# Reshaping a nanobody against a DUF6455 protein

The binder in this study covered a mostly helical face of a DUF6455 domain-containing protein from Rhodobacterales, a surface of aromatic and aliphatic side chains bordered by charged ones. Structures and binding changes were all predicted by computation, and none was checked by measurement.

Target: MKDKALHLGDPELHFWLTRSVARAMGVDLSAAMARGLLSAEDYAAMVARCQSCPHVARCTAWLGHGALQHGKPLDACAHREILERLQ

Starting nanobody: QVQLQESGGGLVQPGGSLRLSCAASGDISSIELDGWYRQSPGKQRELVATISKGGKTYHVYSVKGRFTISRENAKNAWYLQMNSLKPEDTGVYYCHAIGPGFRPSWGQGTQVTVSS

Predicted starting complex, target first:
């Protein structure tokens, strides 16, 4: 029997991280959804992928230094591609 | 604020079926997506299935073909029909809603146990 080795983070944290990364990249999630560019299903899938992220500490540190960063998330961030398309 | 209440959990043998229900109350007009998460012992809650306002459904791979989410708009309720249950489906099932501001709301959870 193959055990699932997936480590999942707390979904409350990952909903917050997802919203925070979007804000740091200048993406207005409400506007994107209103324009049909992001569905509620897409958002739920984003958070689910974020729950598997092994880089929470680095992400949190990046968000904490956001005033000094220029809107680029970590290279490995699951949100990078989709949020860049919504900029 | 939205309040969610699950029901329908229980003990069932492998291969059996259960139907979970979630009733929503409060500011339900703001809900954009409804769903179910589950939490196995010692693990975090993970997504199981979603249904959008327009009726579009999504099921994670491990339950696709066995579980079906549905929504009854007139009753502000959604359901998870679980067929062909396996011991690995054991856990606490939470109904879940996404409303304005992309904030989640959660029910209190209902226990599903699949055991001989």
């Amino acid at each position: 029997m193959k055990d699932k080795a997936l480590h999942l983070g707390d979904p409350e944290l990952h909903f917050w991280l997802t919203r925070s990364v979007a804000r740091a990249m200048g993406v207005d999630l409400s506007a994107a959804m209103a324009r049909g560019l992001l569905s509620a299903e897409d958002y739920a899938a984003m958070v689910a992928r974020c729950q598997s992220c092994p880089h929470v500490a680095r992400c949190t540190a990046w968000l904490g230094h956001g005033a000094l960063q220029h809107g680029k998330p970590l290279d490995a961030c699951a949100h990078r591609e989709i949020l860049e398309r919504l900029q | 604020q939205v309040q969610l209440q699950e029901s329908g959990g229980g003990l069932v043998q492998p291969g059996g079926s259960l139907r979970l229900s979630c009733a929503a109350s409060g500011d339900i007009s703001s809900i954009e997506l409804d769903g179910w998460y589950r939490q196995s012992p010692g693990k975090q809650r993970e997504l199981v299935a979603t249904i959008s306002k327009g009726g579009k459904t999504y099921h994670v791979y491990s339950v696709k073909g066995r579980f079906t989410i549905s929504r009854e708009n007139a009753k502000n309720a959604w359901y998870l029909q679980m067929n062909s249950l396996k011991p690995e489906d054991t856990g606490v099932y939470y109904c879940h809603a996404i409303g304005p501001g992309f904030r989640p709301s959660w029910g209190q959870g209902t226990q599903v146990t699949v055991s001989s």

Numbering is sequential along each chain, not by an antibody scheme, and every mutation is in the nanobody. Initially, its CDR3 lay against the target's F15 and Y43, CDR1 and CDR2 met the target's E41, and the framework covered the target's L8 to E12.

## S52L + F102H + P104Y

S52 in CDR2 hydrogen-bonded to the target's E41. In CDR3, F102 nestled among the target's R19, L29, S30, M33 and Y43, and P104 rested on its F15. The trio was a large predicted loss for binding, with no reliable pose. A lost hydrogen bond or a more polar ring at 102 may have contributed.

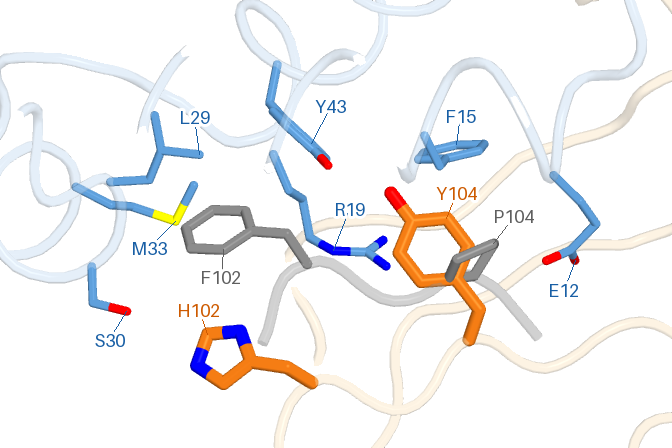
F102H + P104Y overlaid on the earlier pose near target F15, M33 and Y43, with old side chains gray, new ones orange and target residues blue. In every panel, a dashed line is a polar contact in that particular model; some don't hold up in repeat predictions, and the text doesn't count them.

## E32I

E32 in CDR1 only grazed the target's A40. The mutant was expected to bind far more avidly than the starting nanobody, and became the best design so far. In a shifted pose, I32 met the target's S30 and M33, and nanobody L33 reached the target's M33 and Y43, though framework R45 lost its salt bridge to target D10. Replacing a carboxylate with a hydrocarbon probably suited this greasy patch.

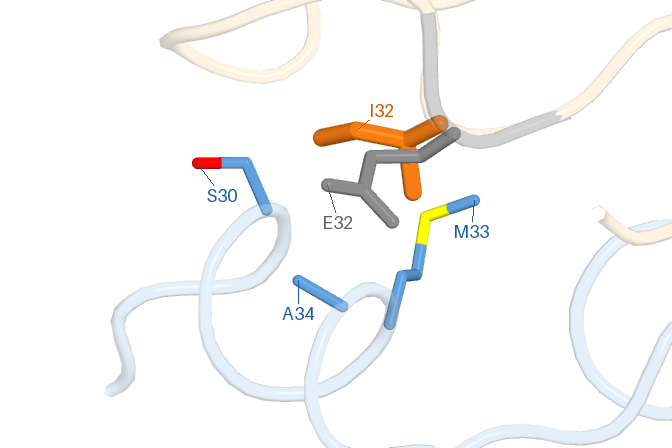
E32I beside target S30, M33 and A34, with the old binder overlaid on the new pose.

## I98M + R103E + P104N

In CDR3, I98 touched the target's F15, M33 and Y43, P104 touched its F15, and R103 sat near its like-charged R19 and R23. In silico, affinity declined sharply. N104 hydrogen-bonded to target E12, but M98 kept only target Y43, E103 had no steady partner, and I32 lost its contacts. Lost packing may have outweighed any relief from repulsion.

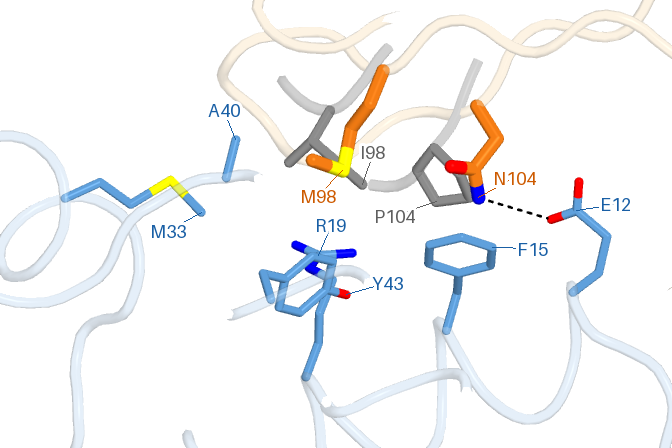
I98M + P104N near target E12, F15 and Y43.

## I32L + L33R + T57I

I32 and L33 shared the target's M33, while T57 in CDR2 brushed its A40. With these mutations, modelled binding appeared greatly diminished, and no dependable pose emerged. Arginine's charge may have been unwelcome between the target's M33 and Y43.

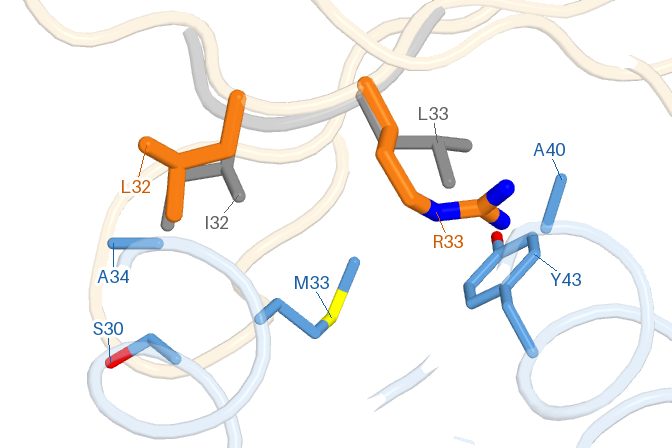
I32L + L33R overlaid on the earlier pose near target S30, M33 and Y43.

## K56H + G99K + R103K

K56 in CDR2 and G99 in CDR3 skimmed the target's A40 and S30, respectively, and R103 lay against its R19. This variant was predicted to be a much weaker binder and could not be placed reliably. The old contacts explain little, though losing glycine might have strained the loop.

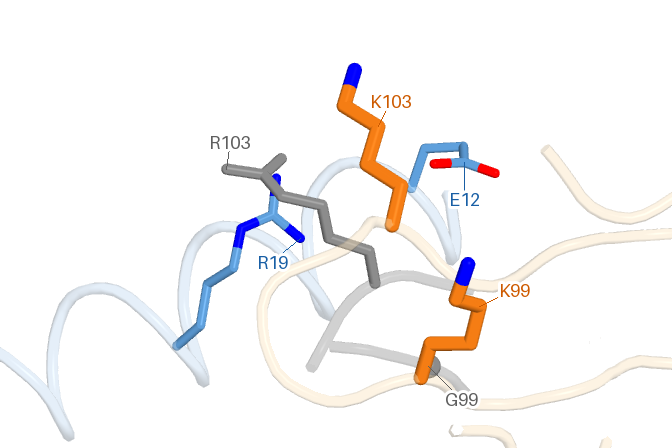
G99K + R103K overlaid on the earlier pose near target E12 and R19.

## I98L + P100L + F102V

I98 and F102 both touched the target's F15, M33 and Y43, while P100 grazed its S30. The combination was a heavy computed loss for binding and left the pose uncertain. All three replacements were hydrophobic, suggesting that CDR3 also depended on shape.

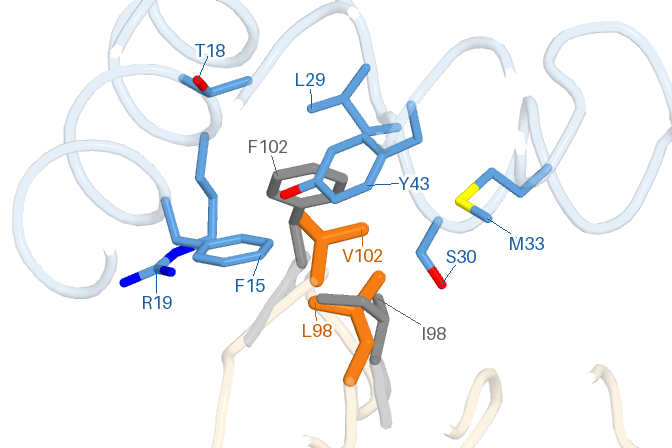
I98L + F102V near target F15, L29, M33 and Y43.

## L33V + I98D + R103E

L33 and I98 leaned on the target's M33 and Y43, and R103 on its R19. The mutant was expected to bind far less avidly than the best design so far, with no trustworthy pose. Burying aspartate among hydrophobic side chains was a plausible cost.

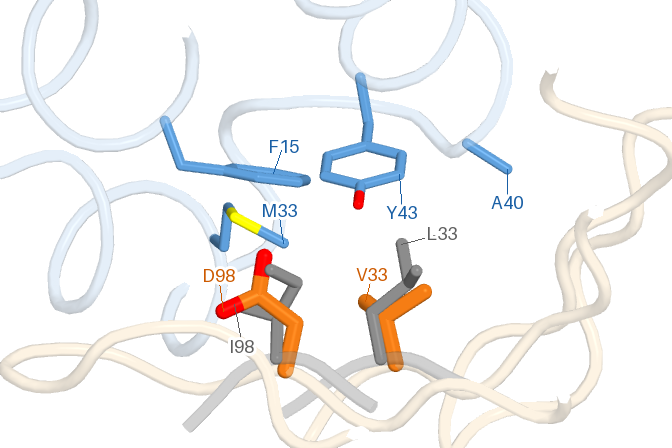
L33V + I98D overlaid on the earlier pose near target F15, M33 and Y43.

## T50I + Y58P + P104A

In CDR2, T50 touched the target's Y43 and Y58 covered its A40, E41 and A44. P104 sat on target F15. Computed affinity fell steeply, and the binding mode was unresolved. Adding one proline and removing another could have distorted both loops.

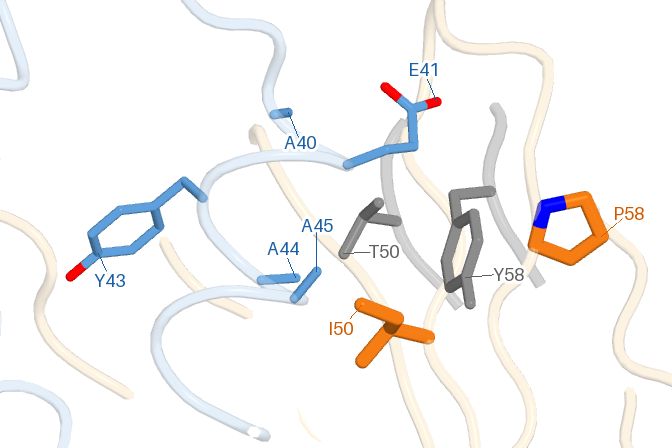
T50I + Y58P near target A40, E41, Y43 and A44.

## P104Y

Here the proline against the target's F15 was changed alone. With tyrosine, predicted binding appeared much reduced, and no convincing pose was found. Proline may have held CDR3 in shape while offering a compact surface to the target's ring.

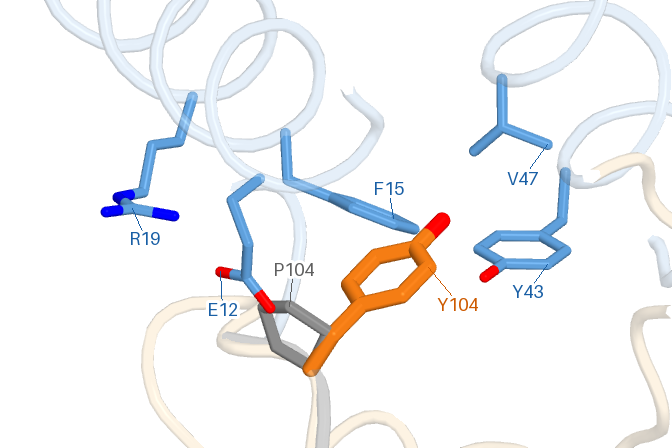
P104Y overlaid on the earlier pose near target E12, F15 and R19.

## P104D

The same proline on the target's F15 became aspartate. This variant was modelled as a far weaker binder, without a settled pose. Since both a bulky aromatic and a small acid fared badly, proline itself probably mattered.

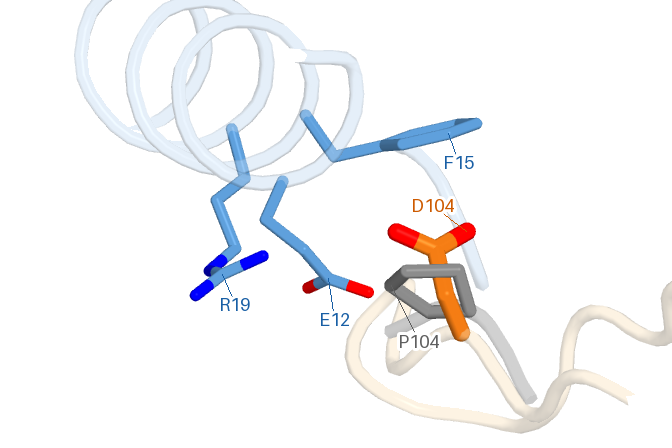
P104D overlaid on the earlier pose near target E12, F15 and R19.

## P100N

P100 made only glancing contact with the target's S30. The mutation was a large predicted loss for binding. N100 grazed the same residue, so the contacts offer no explanation, though the loop may have needed proline's rigidity.

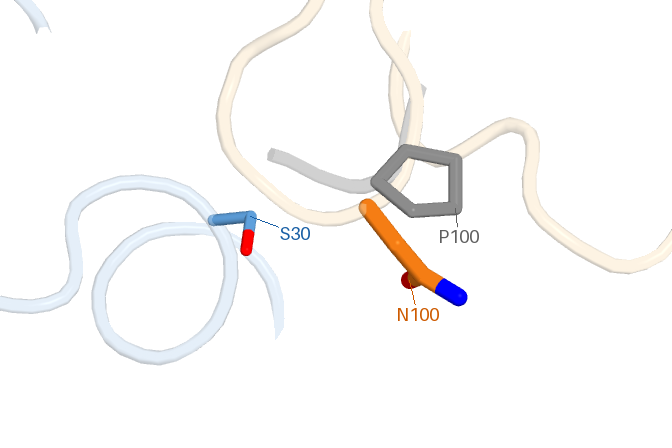
P100N beside target S30.

## L33M

Nanobody L33 rested on the target's M33 and Y43. The mutant was expected to bind much less avidly. The methionine met the target's A40 and A44 instead, and the shifted pose separated I32 from target S30 and framework L47 from target A44. The flexible side chain may have seated CDR1 less well.

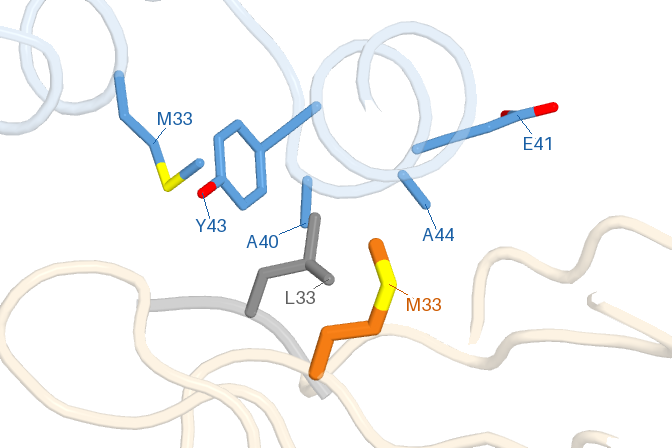
L33M near target M33, A40, Y43 and A44.

## L33F

That leucine, against the target's M33 and Y43, next became phenylalanine. In silico, affinity dropped far below the best design so far, and no pose was credible. The ring may have fitted poorly in this particular arrangement.

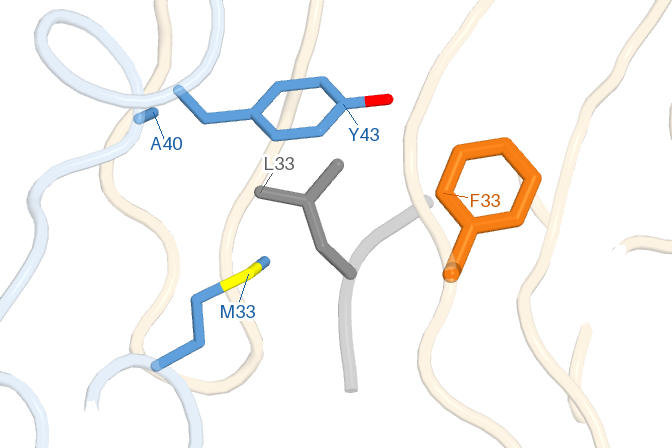
L33F overlaid on the earlier pose near target M33, A40 and Y43.

## I32G + Y58N + G99N

I32 touched the target's S30 and M33, Y58 its A40, E41 and A44, and G99 skimmed its S30. Modelled binding appeared severely diminished, with the placement in doubt. Glycine at 32 removed the side chain behind the earlier gain, a likely contributor.

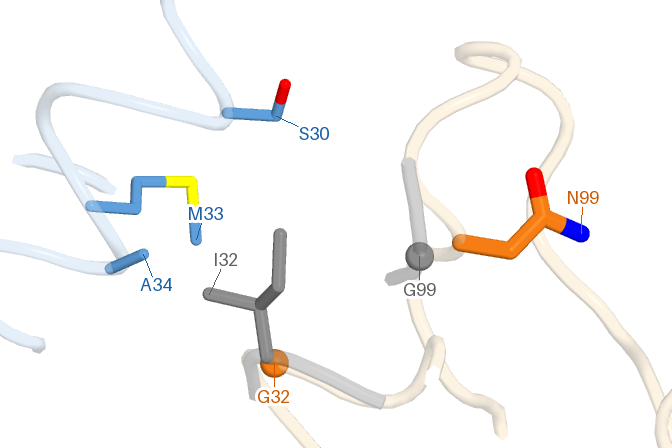
I32G + G99N overlaid on the earlier pose near target S30 and M33.

## L33N + G101A + F102N

L33 and F102 shared the target's M33 and Y43, and G101's backbone hydrogen-bonded to its S30. The variant was predicted to be far weaker and had no reliable pose. Two polar amides were probably poor partners for that hydrophobic patch.

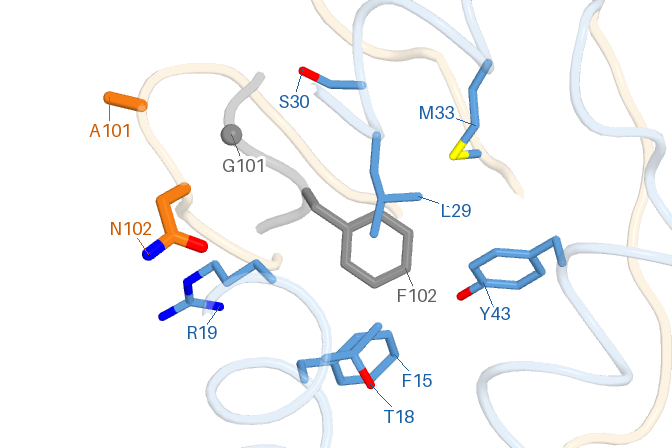
G101A + F102N overlaid on the earlier pose near target S30, M33 and Y43.

## L33V + Y58L + P104D

L33 touched the target's M33 and Y43, Y58 its A40, E41 and A44, and P104 its F15. The set was a large computed loss for binding, with no clear pose. P104D had been very damaging alone and could account for this.

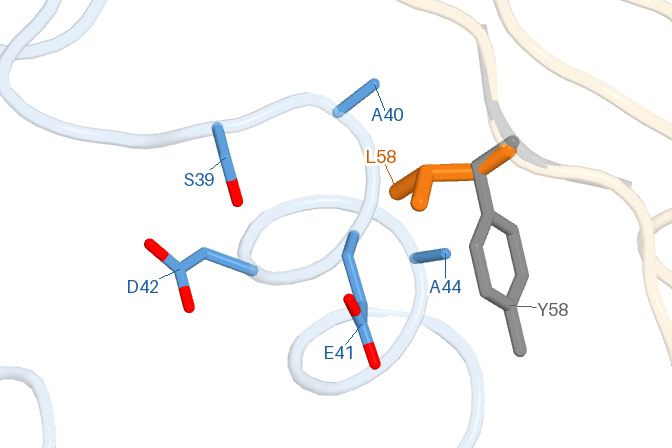
Y58L overlaid on the earlier pose near target A40, E41 and A44.

## Y58G + G101Q + F102L

Y58 covered the target's A40, E41 and A44, and G101 hydrogen-bonded to its S30. F102 spanned the target's F15, T18, R19, L29, M33 and Y43. The mutant was expected to bind more avidly and became the best design so far, retaining E32I.

G58 had no steady contact and Q101 only brushed target R19. L102 kept the target's L29, M33 and Y43 and made a backbone hydrogen bond to that tyrosine. The pose shifted, taking L33 to the target's A40 and E41. Smaller side chains may have let the nanobody reseat, but no single mutation can be credited.

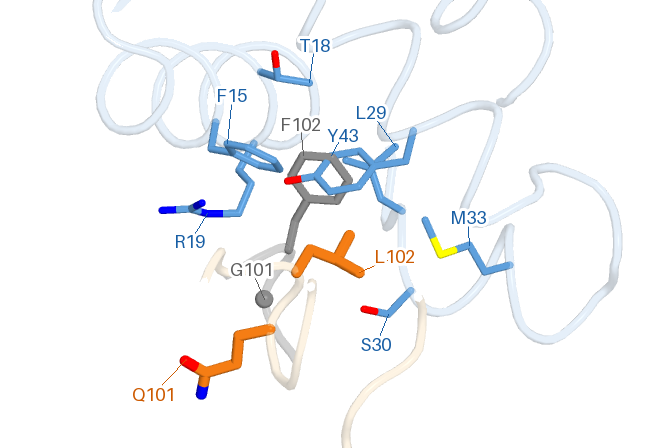
G101Q + F102L near target R19, L29, M33 and Y43.

## L33Y + S52R + H96Y

L33 now touched the target's A40 and E41, S52 grazed its E41, and H96 in CDR3 lay on its F15. In silico, affinity improved over the best design so far, and all three mutations were kept.

Y33 spread over the target's A40, Y43 and A44, R52 formed a salt bridge with its E41, and Y96 stayed on its F15. Charge pairing and broader packing probably helped, though neither was isolated. Tyrosine's contrast with L33F might reflect its hydroxyl, the altered pose or the accompanying mutations.

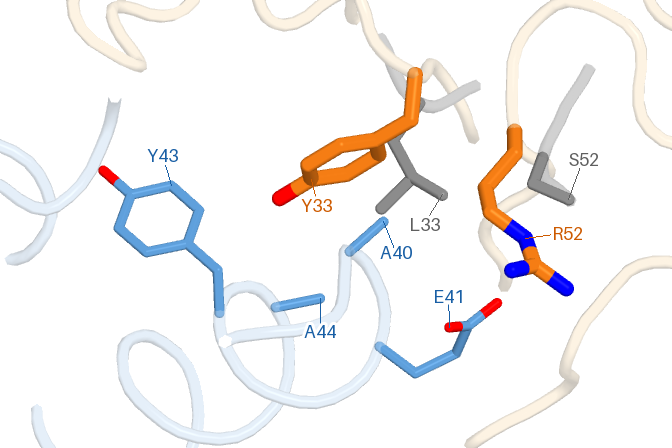
L33Y + S52R near target A40, E41, Y43 and A44.

## What the target wants

The best design overall carried E32I + L33Y + S52R + Y58G + H96Y + G101Q + F102L. It had a confidently modelled interface and far stronger predicted binding than the start.

Final nanobody: QVQLQESGGGLVQPGGSLRLSCAASGDISSIIYDGWYRQSPGKQRELVATIRKGGKTGHVYSVKGRFTISRENAKNAWYLQMNSLKPEDTGVYYCYAIGPQLRPSWGQGTQVTVSS

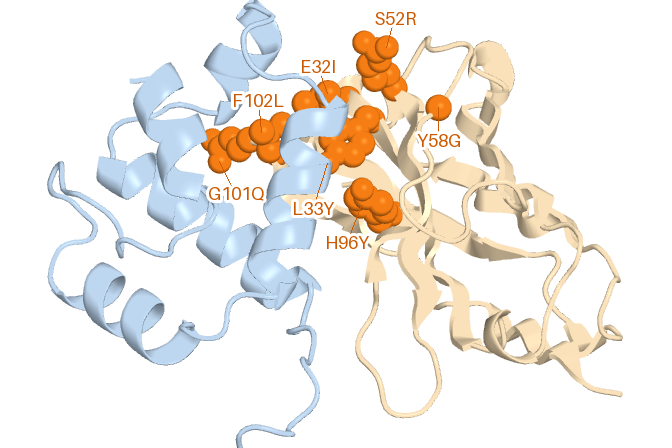
The final complex, with the target pale blue, the binder pale orange and side chains that differ from the start as orange spheres.

The predictions favored hydrophobic cover for the target's F15, from nanobody Y96, I98, P104 and W106, and for its L29, M33 and Y43, from L102. On the helix bearing target A40 to A44, they favored nanobody Y33 alongside R52, whose positive charge met target E41. Framework Y37, Q44 and R45 held the target's L8 to P11, with R45 again paired to target D10.

Isoleucine at nanobody position 32 gave the only isolated gain, yet made no notable contact in the final pose, so shedding glutamate may have mattered as much as packing.

The predictions argued against replacing nanobody P100 or P104 and, less directly, against changing I98 or putting polar side chains at 102. Position 33 needed care: methionine and phenylalanine each fared badly alone, and tyrosine was favored only in a new pose with other mutations.